The target, a CHASE3 domain-containing protein from Cytobacillus praedii: MTGTPVCWTKMFKSFLSFKDFKEDLMIESDGIRGYLLSGDSIYLTDYDMARKRLHQRIEELMKTTVDNDAKQIVTELRNLHTNFEDISDSAIKFKITNNEAS

The starting binder, an antibody Fv: VH: EVQLVESGGGLVKPGGSLRLSCAASGFTFSNTWMNWVRQAPGKGLEWVGRIDSKEYGYPTDYAAPVKGRFTISRDDSKNTLYLQMNSLKSEDTAVYYCTTFSVTDIDPPPFQYWGQGTLVTVSS VL: QSVLTQPPSVSGAPGQRVTISCTGSSSNIRARRFVYWYQQLPGTAPKLIIYGNDNRPSGVPDRFSASKSGPSASLAITGLQAEDEADYYCQSPGPGPNSGLVFGTGTKVTVL

Binder residues carry the prefix H: (heavy chain) or L: (light chain), and target residues carry none. Numbering is sequential along each chain.

The site is almost entirely helical. The light chain covers a nonpolar patch of I27, M49 and A50, bordered by charged residues including D30, D46 and R53. The heavy chain lies along D40 to M49 and reaches I96. All structures and binding changes here are computed predictions, not experimental observations. Each candidate is compared with the reference, the best design so far, which stays in place until bettered.

## Candidate 1

The replacements are G to R at position H:57, F to D at L:34, Y to R at L:36 and G to K at L:52. H:G57 grazes E100, L:F34 covers the nonpolar patch, L:Y36 touches M49, and L:G52 makes a backbone hydrogen bond to R53. Interaction is predicted to be strongly disfavoured. No reliable bound structure emerges, perhaps because charges are costly to bury against nonpolar surface.

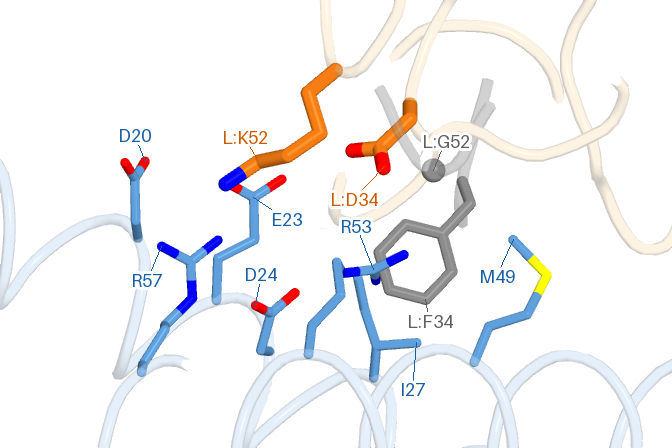
F to D at L:34 and G to K at L:52, old side chains gray and new orange, with target residues including I27, M49 and R53 in blue. These views use one predicted model apiece and draw its polar contacts as dashes; the discussion ignores those that don't recur across predictions.

## Candidate 2

D to A at position H:52 accompanies P to E at H:110. The aspartate hydrogen-bonds to S41, and the proline rests on M49. Versus the reference, this is predicted to be a much weaker binder. Its placement is uncertain, but alanine cannot supply that bond and glutamate probably suits methionine poorly.

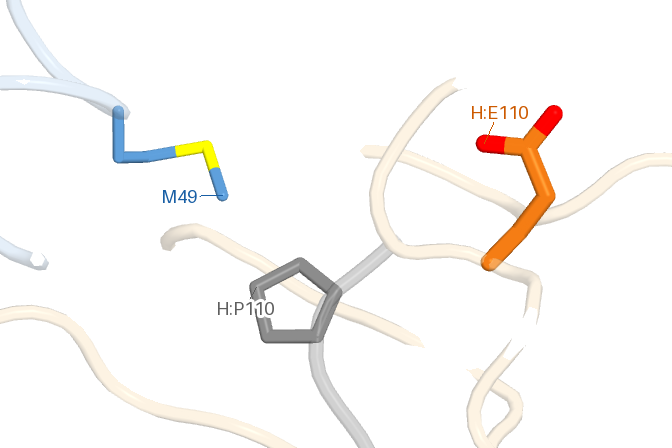
P to E at H:110 beside M49, overlaid on the reference pose.

## Candidate 3

F to N at position L:34 replaces a ring touching I27, D46, M49, A50 and R53. The modelled binder engages the target far less tightly, with no dependable pose. A small polar amide presumably cannot reproduce the ring's packing.

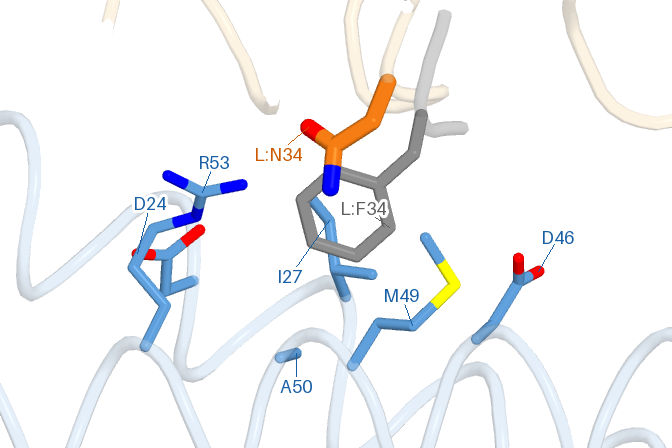
F to N at L:34, among I27, M49 and A50.

## Candidate 4

F to V at position L:34 exchanges the same ring for a branched aliphatic group. The variant is predicted to bind far worse. Its contacts are unresolved, but hydrophobicity alone seems insufficient without the ring's reach.

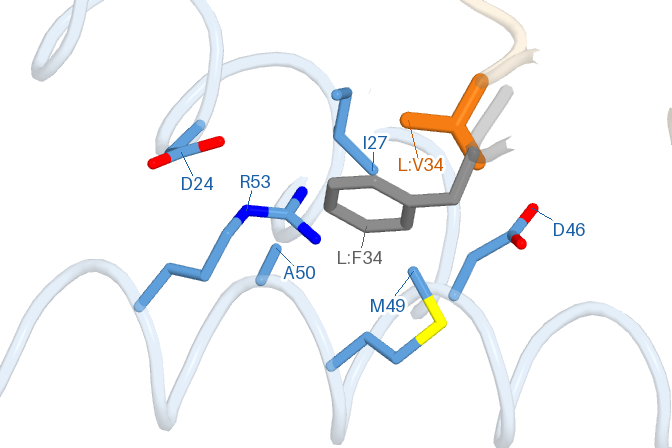
F to V at L:34, among I27, M49 and A50.

## Candidate 5

F to I at position L:34 and Y to I at L:51 replace two rings that touch M49. Computed interaction is heavily disfavoured, and no pose is convincing. Branched chains may fit methionine less well than flat aromatic faces do.

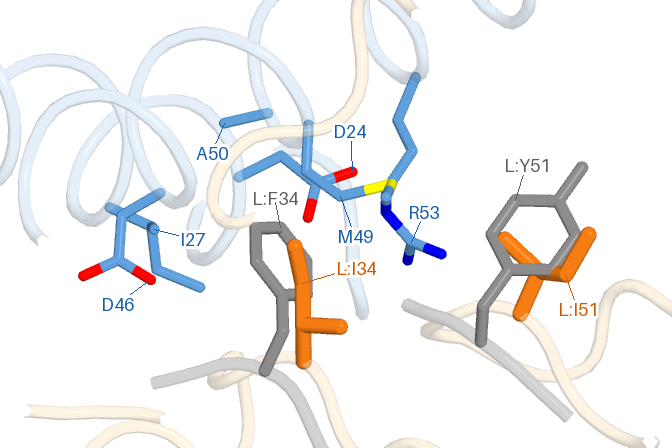
F to I at L:34 and Y to I at L:51 around M49, overlaid on the reference pose.

## Candidate 6

D to W at position H:52 joins Y to S at H:56. The aspartate bonds to S41, while the tyrosine lies against L44 and I96. This is expected to be much the weaker binder. With no settled structure, crowding by tryptophan and a gap left by serine are both plausible.

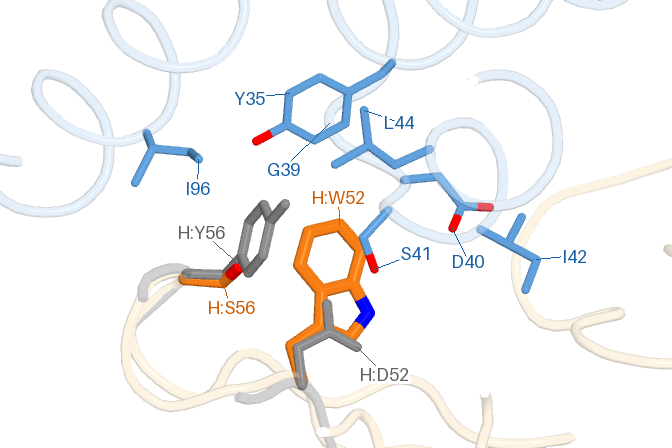
D to W at H:52 and Y to S at H:56 near S41, L44 and I96, overlaid on the reference pose.

## Candidate 7

The replacements are D to E at positions H:52 and H:105, R to G at L:33 and F to Y at L:34. The aspartates respectively bond to S41 and brush K52, L:R33 touches Y43 and pairs with D46, and L:F34 covers the nonpolar patch. Predicted engagement is far looser. No trustworthy pose shows which change is responsible.

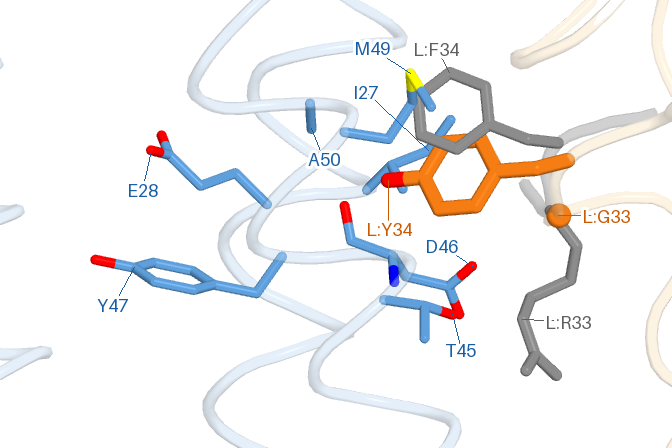
F to Y at L:34 and R to G at L:33 near I27 and D46, overlaid on the reference pose.

## Candidate 8

F to Y at position L:34, on the nonpolar patch, comes with G to E at L:52, a backbone partner of R53. The variant is computed to bind much worse. Its geometry is uncertain, though L:52 may lack room for a side chain.

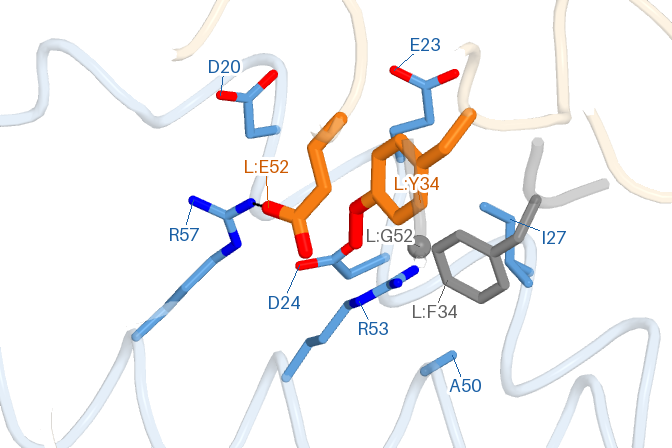
F to Y at L:34 and G to E at L:52, with D24, I27 and R53.

## Candidate 9

G to I at position H:57 accompanies D to P at L:54. The glycine skims E100, and the aspartate forms a salt bridge with R53. Modelled interaction is sharply disfavoured, without a clear binding mode. Proline forfeits the charge pair and may distort the loop.

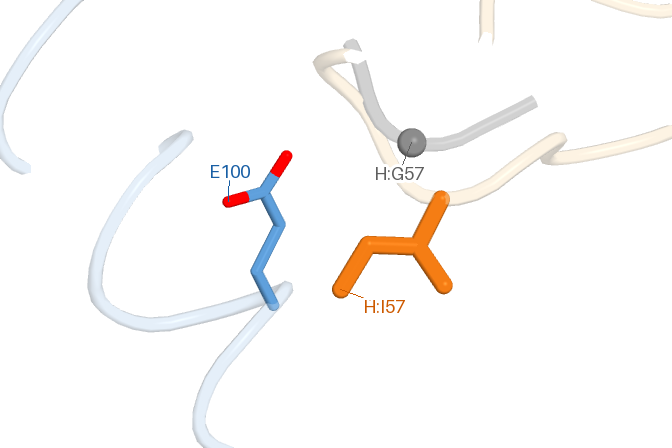
G to I at H:57 beside E100, overlaid on the reference pose.

## Candidate 10

G to D at position H:57 and Y to L at L:36 alter residues bordering E100 and M49, respectively. This is predicted to be a far weaker binder. It cannot be placed reliably; repulsion from E100 or lost aromatic packing could contribute.

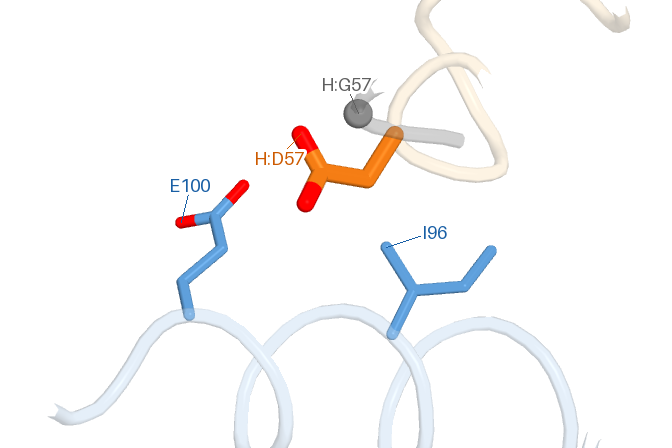
G to D at H:57, with I96 and E100.

## Candidate 11

R to H at position L:32 joins N to D at L:55. The arginine touches M26 and pairs with D30, while the asparagine scarcely reaches R53 and Q56. The binder is expected to engage much less tightly. Its pose is doubtful, but the shorter, mostly neutral histidine probably loses the salt bridge.

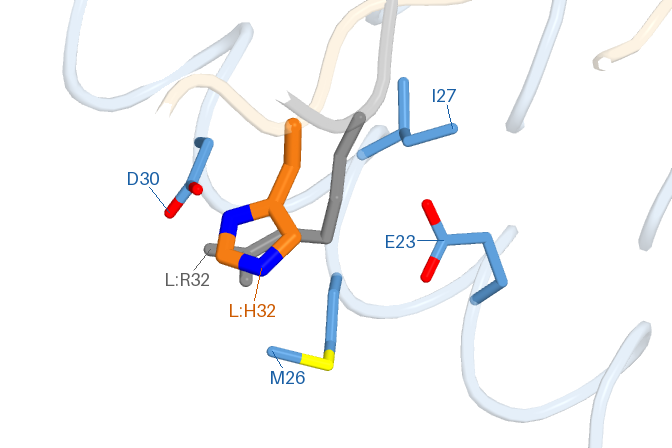
R to H at L:32, with M26 and D30.

## Candidate 12

F to K at position L:34 and Y to T at L:36 replace rings resting on M49. The variant is predicted to bind far worse. No definite arrangement emerges, and the nonpolar patch probably loses its cover.

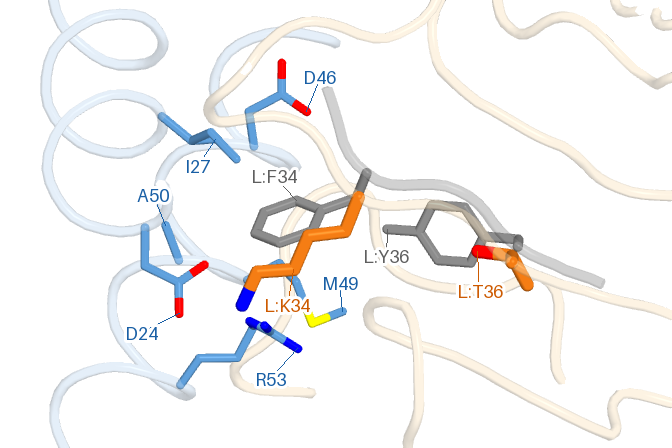
F to K at L:34 and Y to T at L:36 near I27 and M49, overlaid on the reference pose.

## Candidate 13

Y to M at position L:51 changes a framework contact with M49. Interaction is computed to be strongly disfavoured. The new contacts are unknown, but a flexible chain appears a poor substitute for the rigid ring.

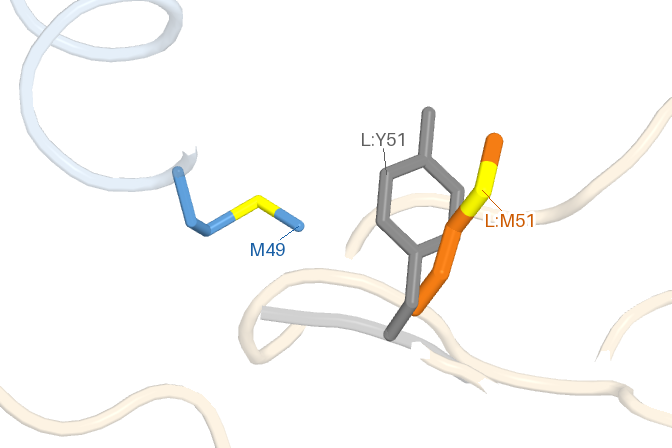
Y to M at L:51 beside M49, overlaid on the reference pose.

## Candidate 14

The replacements are P to G at position H:108, F to Y at L:34, D to Y at L:54 and P to L at L:93. H:P108 has no lasting target contact, L:F34 covers the nonpolar patch, L:D54 pairs with R53, and L:P93 grazes I42 and D46. This is predicted to be the stronger binder, and it becomes the reference.

L:Y34 keeps most of the old packing, hydrogen-bonds to D24 and makes a backbone hydrogen bond with D46. L:Y54 lies against D20 and R53 and bonds to R53 and R57. L:L93 packs against I42 and D46, while H:G108 makes no steady contact. Elsewhere, L:N53 bonds to E23 and L:N55 to R53, but L:R33 loses its Y43 packing and D46 salt bridge.

The added contacts probably outweigh the losses, though no single replacement can be credited. Since candidates 7 and 8 also carry L:Y34, its companions seem to matter.

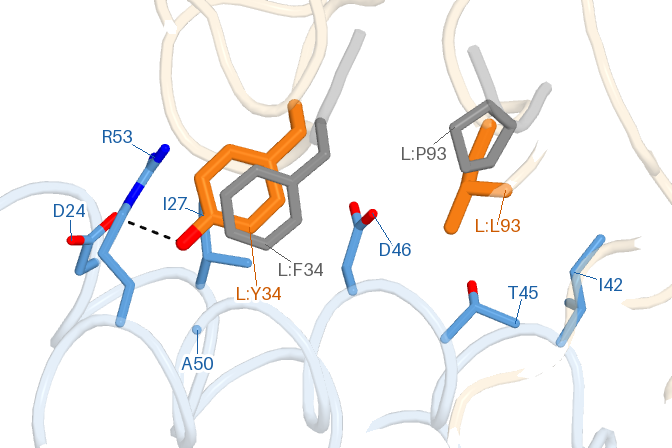
F to Y at L:34 and P to L at L:93, with D24, I42 and D46.

## Candidate 15

R to G at position L:32 accompanies Y to D at L:54. The arginine pairs with D30 near the target's like-charged R33, and the tyrosine contacts D20, R53 and R57. The modelled binder engages far less tightly than the reference. L:D54 regains its R53 salt bridge, but L:G32 only skims the surface. L:A31 now touches M26, and L:N98 loses its backbone bond to D40. Losing the D30 pairing and the tyrosine's contacts probably outweighs any relief of repulsion.

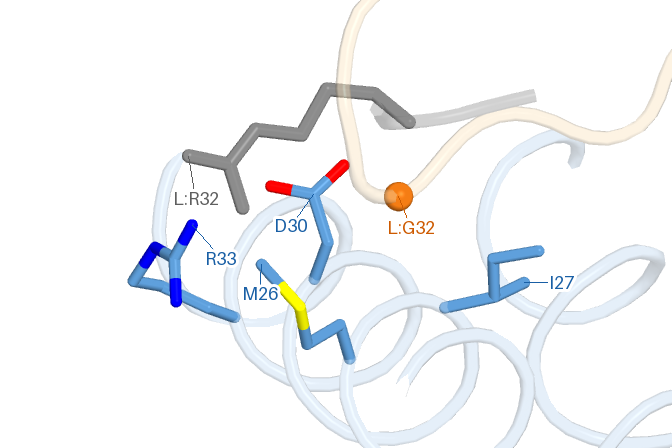
R to G at L:32, with the target's M26, D30 and R33.

## Candidate 16

N to E at position L:55 changes a hydrogen-bond partner of R53. Interaction is predicted to be favoured, and the replacement is carried forward. Glutamate lies against R53 and forms salt bridges with R53 and R57, so charge complementarity is the likely reason.

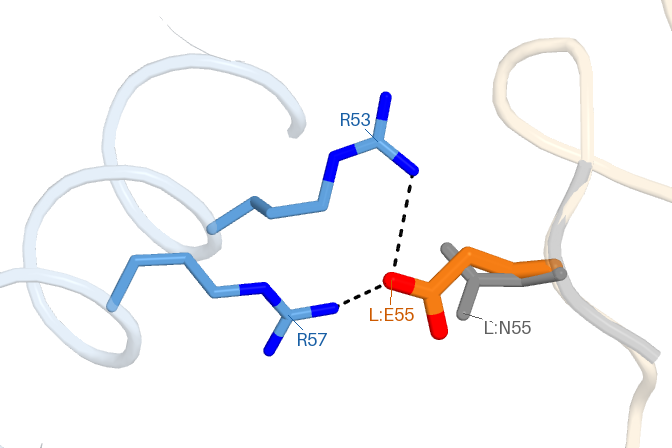
N to E at L:55, with R53 and R57.

## Candidate 17

E to L at position H:55 joins F to Y at H:101. The glutamate brushes I96, and the phenylalanine rests on T45. The variant is computed to bind better and becomes the reference. Leucine packs against I96, while tyrosine keeps the T45 contact and hydrogen-bonds to its backbone. I42 gains packing from H:W33 and loses it from L:L93. The nonpolar match, the new bond or both may be responsible.

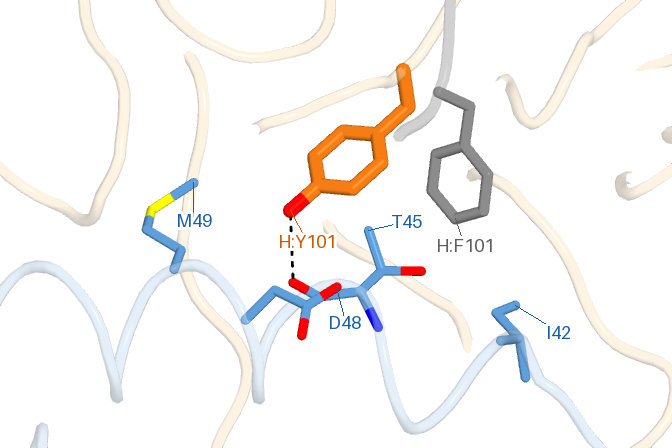
F to Y at H:101, with T45, D48 and M49.

## Candidate 18

Y to W at position H:101 comes with Y to D at L:54. The first tyrosine holds T45, and the second touches D20 and bonds to R53. Versus the reference, this is predicted to be much the weaker binder. Tryptophan touches T45 without the hydrogen bond, and aspartate pairs with R53 without the ring's packing. New contacts from L:Y34 to R53, L:L93 to I42 and L:G96 to Y43 apparently cannot compensate.

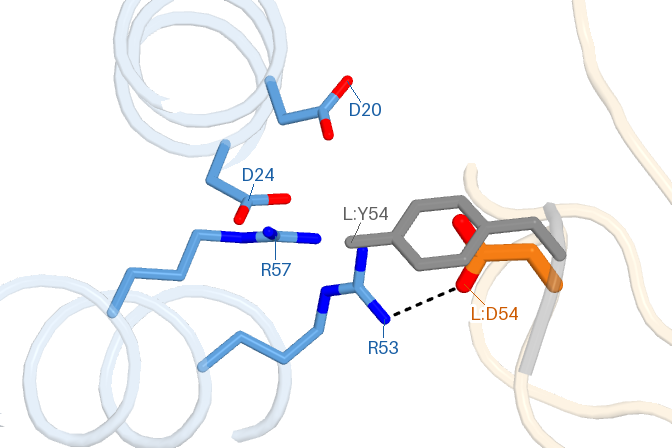
Y to D at L:54, with D20, R53 and R57.

## The resulting design

Candidate 17 is best overall, combining its replacements with those of candidates 14 and 16. It is predicted to bind far better than the start, through a confidently modelled interface.

Final sequence: VH: EVQLVESGGGLVKPGGSLRLSCAASGFTFSNTWMNWVRQAPGKGLEWVGRIDSKLYGYPTDYAAPVKGRFTISRDDSKNTLYLQMNSLKSEDTAVYYCTTYSVTDIDGPPFQYWGQGTLVTVSS VL: QSVLTQPPSVSGAPGQRVTISCTGSSSNIRARRYVYWYQQLPGTAPKLIIYGNYERPSGVPDRFSASKSGPSASLAITGLQAEDEADYYCQSLGPGPNSGLVFGTGTKVTVL

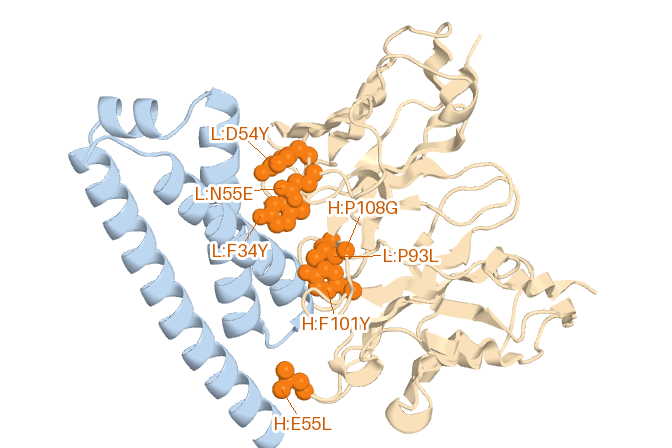
The final complex, target pale blue and binder pale orange, with side chains that differ from the start as orange spheres.

The predictions favour aromatic cover for the patch around I27, M49 and A50, supplied by tyrosines at L:34, L:36 and L:51. Single replacements support the need for rings at L:34 and L:51, and the benefit of glutamate at L:55, facing R53 and R57.

Combined replacements suggest, less directly, tyrosine at L:54 against D20 and R53, tyrosine at H:101 bonding to the T45 backbone, and leucine at H:55 with tyrosine at H:56 over I96. They also favour keeping arginine at L:32 for D30, aspartate at H:52 for S41 and proline at H:110 for M49.

The predictions argue most clearly against trading the rings around M49 for aliphatic, small polar or charged side chains. Replacing the glycines at L:52 and H:57 also looks unfavourable, although neither is tested alone.